# A helical minibinder against IprA

A tryptophan, set on a helix among aliphatic side chains, was the most distinctive residue of this site. The target was the IprA winged helix-turn-helix domain-containing protein from an unclassified Atlantibacter, or possibly one domain of it.

Target sequence: MQRETDSYEFPNSSGTFSHPGQELNELIGKLIPYGEPVQLAKSQRIYLKQKEENACYLLVDGYYSLRYQNDGTIISNIYPPIIAGLAEIFANHNPGYFRAEVAAQAIRVSEKAFFKCLSEHPEQWLTIAKIQSYTILRLLLRDRQINTKNAYLTICHLLNDLNNQPAMIREHTIAAHYILDRTHLARSTIMSILAKLQRGNHIVIKKGGYLVEINHLPEQLFNN

Starting binder, 64 residues: MTQQEYLELVALVLLILEYAKKGKELNAEQFKDKYNEFLDWIKERGVTTFDELFREFERFIEEQ

Modelled complex:
Amino acid sequence: MQRETDSYEFPNSSGTFSHPGQELNELIGKLIPYGEPVQLAKSQRIYLKQKEENACYLLVDGYYSLRYQNDGTIISNIYPPIIAGLAEIFANHNPGYFRAEVAAQAIRVSEKAFFKCLSEHPEQWLTIAKIQSYTILRLLLRDRQINTKNAYLTICHLLNDLNNQPAMIREHTIAAHYILDRTHLARSTIMSILAKLQRGNHIVIKKGGYLVEINHLPEQLFNN
Amino acid sequence: MTQQEYLELVALVLLILEYAKKGKELNAEQFKDKYNEFLDWIKERGVTTFDELFREFERFIEEQ
Repeated sequence: MQRETDSYEFPNSSGTFSHPGQELNELIGKLIPYGEPVQLAKSQRIYLKQKEENACYLLVDGYYSLRYQNDGTIISNIYPPIIAGLAEIFANHNPGYFRAEVAAQAIRVSEKAFFKCLSEHPEQWLTIAKIQSYTILRLLLRDRQINTKNAYLTICHLLNDLNNQPAMIREHTIAAHYILDRTHLARSTIMSILAKLQRGNHIVIKKGGYLVEINHLPEQLFNN
Repeated sequence: MTQQEYLELVALVLLILEYAKKGKELNAEQFKDKYNEFLDWIKERGVTTFDELFREFERFIEEQ
């Protein structure tokens, strides 16, 4: 199946709760005058806790991954617009870091400058609430979808997830590596399940390991 | 994520919404102190469910 666009779209969980693109663009627009441009190198990490002053980063181009702090397992692919470190401005809560997957430009807003902006634009408190509510929902849905008790279903979810990524990502990411980077499943388990899916013509993987097509993912694999 | 971590994220949104309702009547620079005060409030009261969190937030705000 051909993807229709180059842009990333998040899965819609209910139809009443949508990606907060307008809210993100509005808040970013208010914050830009309070920040300073920075250049991010490919593979640069954006740590959200700072020794002296926290900051958030307005991510407006490129693409990123959000990763767990402890082991770097990927939580999510991140496509601008987004604000890295938004919750961390308000609270000492930080499960991870962002990594720039390509060289990109961003705008750094210090915690002090951020609150100055909010003092001058108090309507943005509601905007922030909407963004943060969406983030909580996305984290909850991801927790439900990544289930180490059932390796097969986790792999199927990640194959569907990979298939929905922009072509730039899908066509240049080895399917096994995509799954390995996003779970704690053993490599042998991943390879065995992918091989069974290939033999059954449920998926098409071309030379080099790249996912071409998902024909049908059965509810369970036979053999056991 | 743990249930406690989710309670803390929801508590964060509740306080942000209070600042949205009050607008300039509240000092934005005091937000983090108020948030930590509310987290201490729910810890002292053994809050473990979202229903308890919502009720305790209303009490917390009423006593401010």

All structures and outcomes here came from computed predictions of the interface, and no affinity was measured.

The binder's first helix lay along the target from that tryptophan, Trp125, to Asp143, while its second helix met target Phe90, Ala91, Glu111 and Phe115. Each variant was made from the template, meaning the best design up to that point.

## Along the first helix

Changing binder alanine 20 to methionine was predicted to be severely damaging. The alanine's methyl group had rested against target Trp125 and Leu126, and with methionine the binder could not be placed reliably. There was probably no room for the longer side chain.

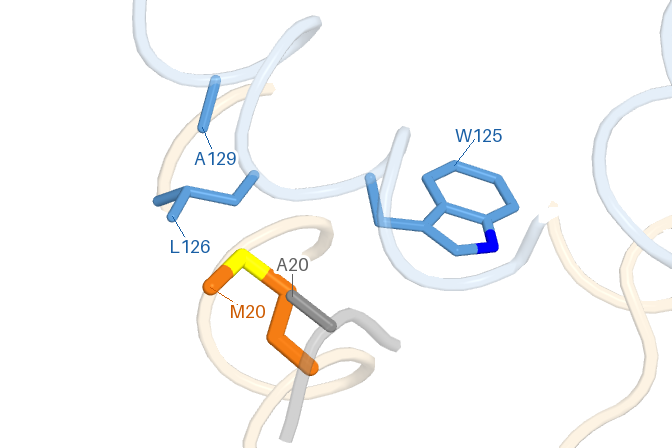
Binder alanine 20 (gray) to methionine (orange), with target Trp125, Leu126 and Ala129 in blue. The close-ups each come from a single predicted structure, whose polar contacts are dashed; the description keeps to bonds found in a majority of the models.

Tyrosine 6 to aspartate gave a far poorer predicted binder. The tyrosine had packed against target Ile136 and Leu140 and hydrogen-bonded to Asp143 and the backbone of Leu139 and Leu140. No convincing complex remained, plausibly because aspartate lacked the ring's reach and brought a negative charge toward Asp143.

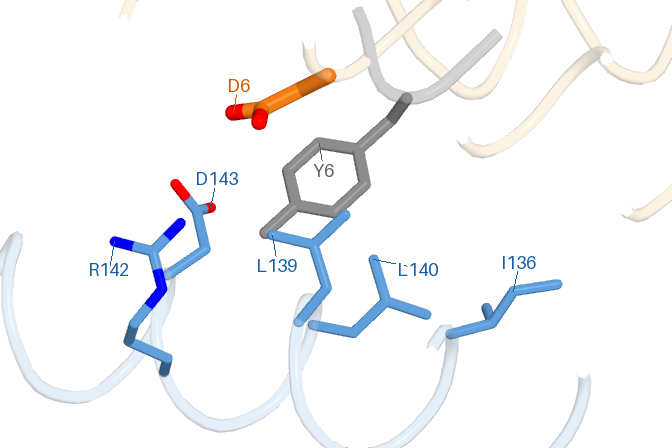
Binder tyrosine 6 to aspartate, with target Ile136, Leu139, Leu140 and Asp143.

Leucine 17 to alanine was predicted to be damaging. Leucine had covered target Ala129, which alanine scarcely reached. New contacts elsewhere, with target Ile136 and Phe115, apparently did not compensate.

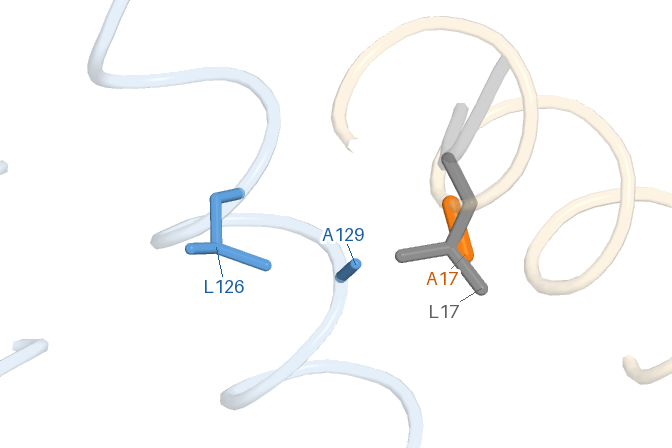
Binder leucine 17 to alanine, with target Leu126 and Ala129.

## The loop and the helices on either side

Lysine 24 to arginine, together with alanine 28 to glutamate, made a much poorer predicted binder. Lys24 had lain against target Pro122, while Ala28 had grazed target Phe115, Ser119 and Trp125. The variant had no dependable placement. Glutamate may have been awkward among those rings and near target Glu111, but neither substitution was tested alone.

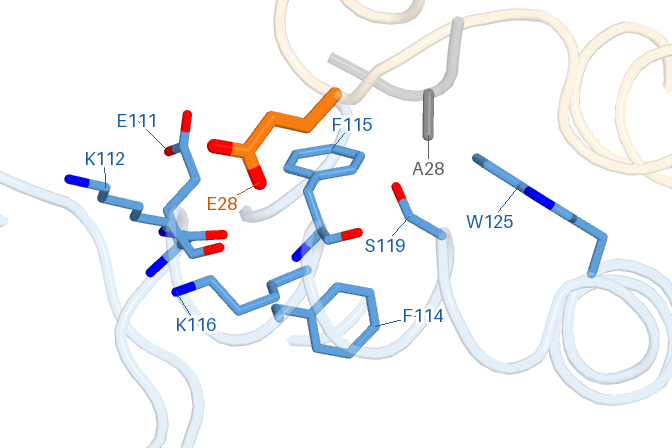
Binder alanine 28 to glutamate, overlaid on the earlier design's pose, with target Glu111, Phe115, Ser119 and Trp125.

With leucine 9 changed to phenylalanine, the design was a poorer predicted binder. Leucine had packed against target Ile136; the ring kept that contact and also reached Ala87, Gln132, Thr135 and Leu139. The contacts did not explain the decline, and touching more of the target was evidently not enough.

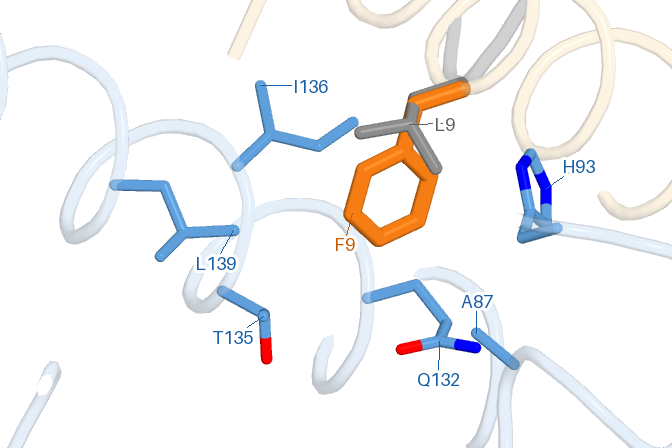
Binder leucine 9 to phenylalanine, with target Ala87, Gln132, Thr135, Ile136 and Leu139.

Pairing glycine 23 to asparagine with tyrosine 35 to arginine was predicted to be highly damaging. The glycine had brushed target Pro122 and the tyrosine had leaned on target Ala91, whereas the variant's position was uncertain. The loop may have needed glycine's backbone freedom, or arginine may have suited the nonpolar contact badly.

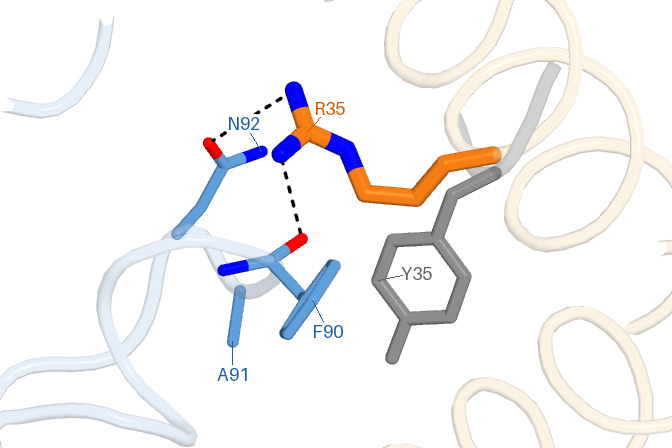
Binder tyrosine 35 to arginine, with target Phe90, Ala91 and Asn92.

Tyrosine 35 to histidine, on its own, produced a far poorer predicted binder. The packing against target Ala91 gave way to a complex that could not be modelled with confidence. Histidine and arginine are both more polar than tyrosine, so this spot probably preferred a broad, largely nonpolar ring.

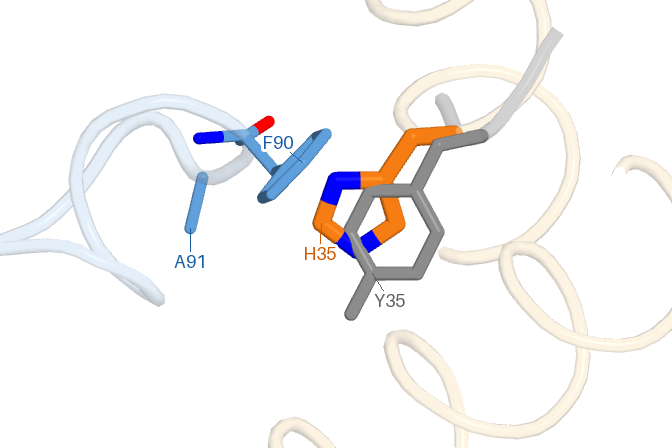
Binder tyrosine 35 to histidine, with target Phe90 and Ala91.

## The middle turns of the first helix

Valine 10 to isoleucine was predicted to be damaging. Valine had only skimmed target Ile136, and isoleucine packed against it. That closer contact offered no clear reason for the result.

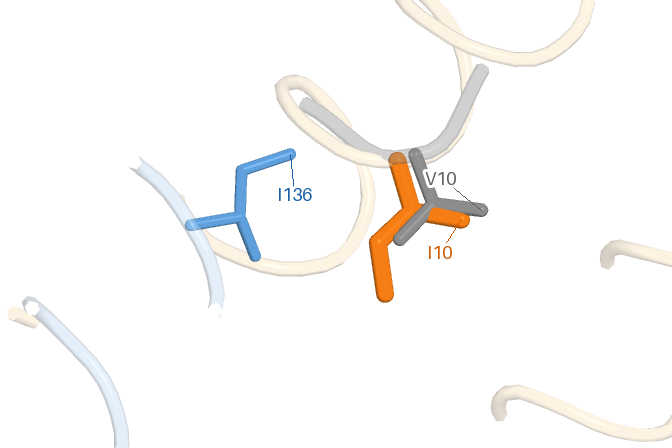
Binder valine 10 to isoleucine, with target Ile136.

Changing tyrosine 19 to phenylalanine yielded a poorer predicted binder. Either ring lay against target Trp125, so the missing hydroxyl may have acted indirectly. Contacts with target Ile136 and Phe115 appeared elsewhere, but binder Met1 left target Leu139 and binder Tyr6 lost its hydrogen bond to the Leu140 backbone.

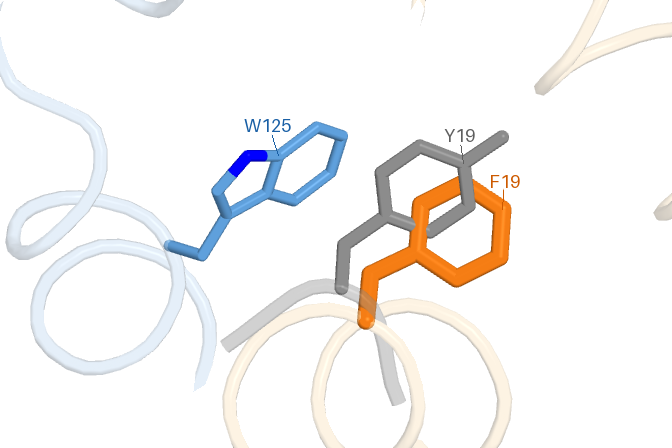
Binder tyrosine 19 to phenylalanine, with target Trp125.

Leucine 12 to isoleucine was damaging in the prediction. The side chain stayed on target Phe90 but traded Ala87 for Ala91. Despite added packing by binder Val10 and Ala28, the same Met1 and Tyr6 contacts disappeared. Branching nearer the backbone perhaps altered how the helix sat.

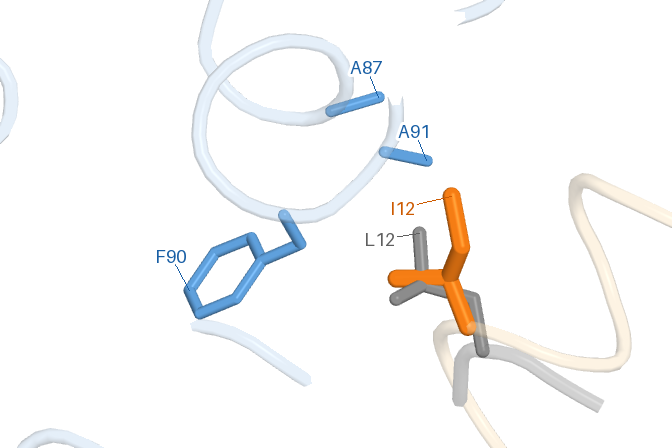
Binder leucine 12 to isoleucine, with target Ala87, Phe90 and Ala91.

Isoleucine 16 to valine left a much poorer predicted binder. Isoleucine had nestled among target Trp125, Ile128 and Ala129, and with valine no reliable arrangement emerged. So large a cost for a single carbon suggested that this hydrophobic hollow needed to be filled completely.

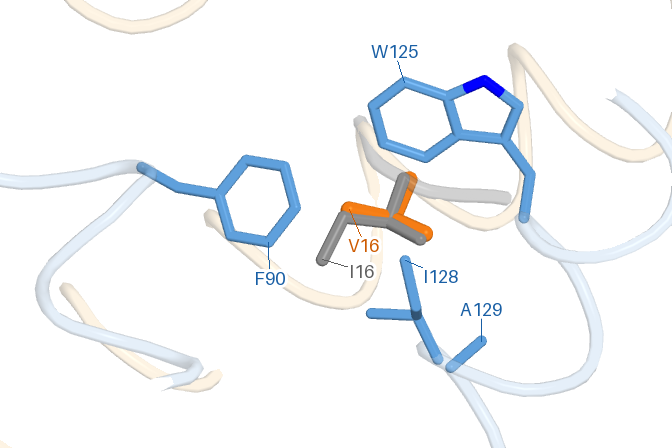
Binder isoleucine 16 to valine, with target Phe90, Trp125, Ile128 and Ala129.

Valine 10 to phenylalanine, together with valine 13 to asparagine, was predicted to be advantageous. Val13 had simply packed against target Gln132. Asn13 kept that contact, reached Ile136, and hydrogen-bonded to Ser133 and the backbone of Ala129. Phe10, like the valine before it, hardly met target Ile136. Elsewhere, binder Ala28 gained target Phe115 and binder Met1 lost target Leu139.

An amide can both donate and accept hydrogen bonds, so its fit to this polar patch was an attractive explanation, although the two substitutions were never separated. This variant replaced the starting design as the template.

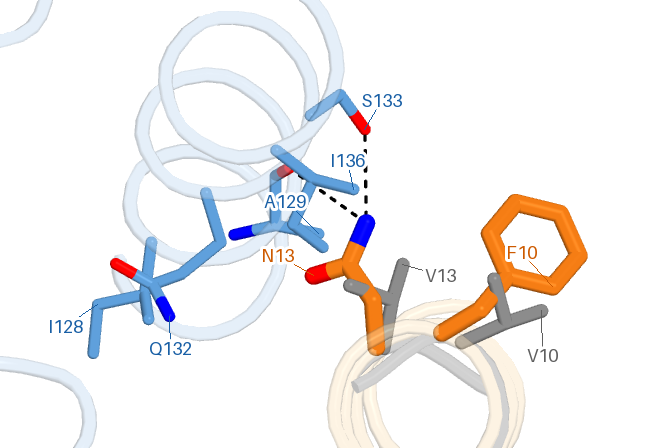
Binder valine 13 to asparagine and valine 10 to phenylalanine, with target Ala129, Gln132, Ser133 and Ile136.

On that template, isoleucine 16 to threonine was predicted to be strongly damaging. Threonine retained target Trp125 and Ala129 but let go of Phe90 and Ile128. The binder also lost the hydrogen bonds from Asn13 to target Ala129 and from Met1 to target Asp143, along with Leu12's contact with target Ala91. Like valine, threonine probably underfilled the hollow, and it brought a hydroxyl into nonpolar surroundings.

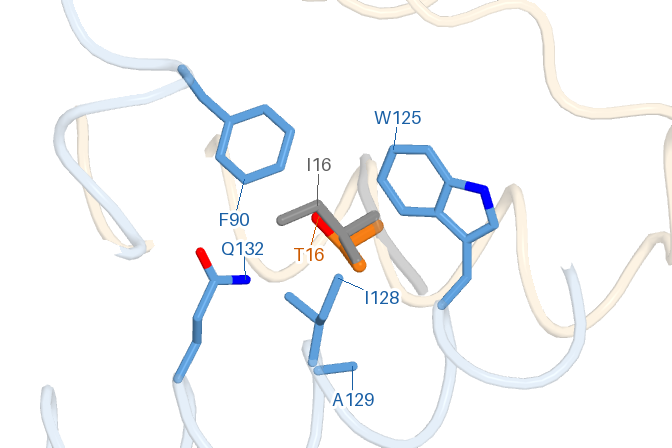
Binder isoleucine 16 to threonine, with target Phe90, Trp125, Ile128 and Ala129.

Leucine 14 to tyrosine gave a better predicted binder. Neither side chain made lasting contact with the target, so the interface offered no direct explanation. Tyr14 joined Phe10 and Asn13 in the template.

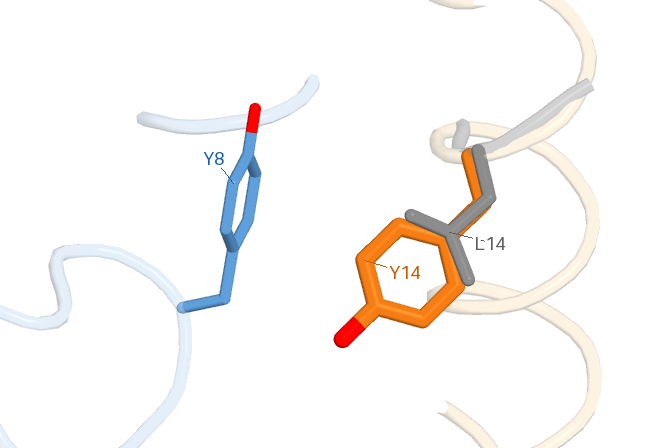
Binder leucine 14 to tyrosine, with target Tyr8.

Isoleucine 16 to threonine, now alongside Tyr14, was again predicted to be severely damaging. This time threonine held target Ile128 as well as Trp125 and Ala129, but it still lost Phe90, as did binder Lys32. The hydrogen bonds from binder Asn13 and Tyr6 to the target backbone at Ala129 and Leu140, respectively, also went. Isoleucine may therefore have helped hold the nearby asparagine in position.

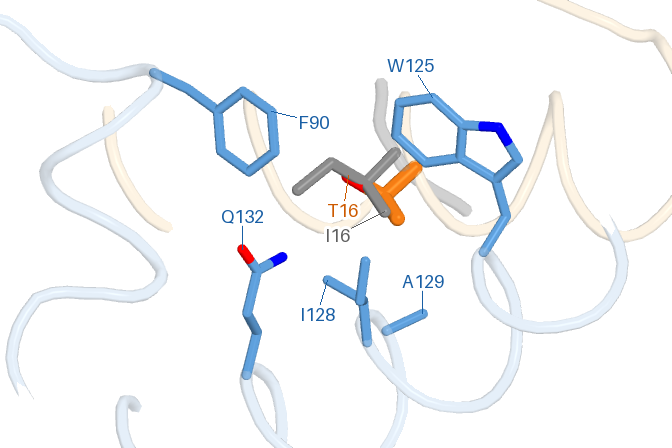
Binder isoleucine 16 to threonine, with target Phe90, Trp125, Ile128, Ala129 and Gln132.

## The loop between the helices

Changing leucine 26 to valine was predicted to be advantageous. Leucine had made only glancing contact with target Phe115, whereas valine settled against Trp125. Binder Ala28 gained packing against target Glu111, and binder Phe31 against Phe115, while Asn13 shifted its packing from target Gln132 and Ile136 to Ala129. The shorter side chain may have let the loop and second helix sit closer. Val26 was carried forward.

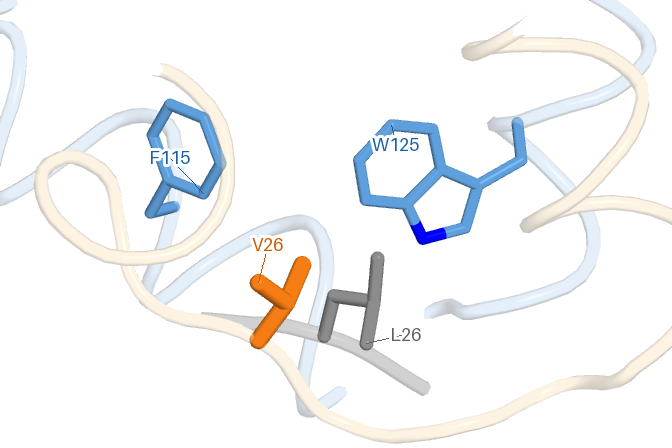
Binder leucine 26 to valine, with target Phe115 and Trp125.

## The interface as a whole

The best design combined Phe10, Asn13, Tyr14 and Val26. It was a far better predicted binder than the starting design, and its interface was modelled with confidence.

Final sequence: MTQQEYLELFALNYLILEYAKKGKEVNAEQFKDKYNEFLDWIKERGVTTFDELFREFERFIEEQ

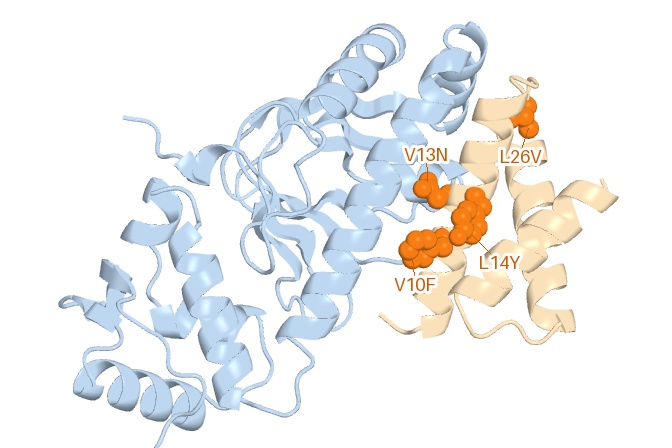
The final complex, with the target in pale blue, the binder in pale orange and the side chains that differ from the start as orange spheres.

Around target Trp125, the predictions favored closely fitted nonpolar side chains on the binder: isoleucine at 16, a small alanine at 20 and valine at 26, with Tyr19 alongside and Leu17 covering target Ala129. Farther along, they favored binder Tyr6 for its packing and hydrogen bonds near target Asp143. They also preferred the pair of Phe10 and Asn13, whose ring ended up against target Ile136 and Leu140 and whose amide bonded to Ser133 and Ala129.

Over target Phe90 and Ala91, the preferred binder residues were Leu12 and Tyr35. Binder Phe31 also packed in this region and Lys32 formed a salt bridge with target Glu111, though neither was varied. Tyr14 was favored without any steady contact.

The predictions argued against shortening binder positions 16 or 17, adding bulk at 9 or 20, moving the branch at 12, or exchanging the tyrosines at 6 and 35 for charged or more polar residues. Overall, they favored side chains of matching shape, with partners for their polar groups, over simply adding contact.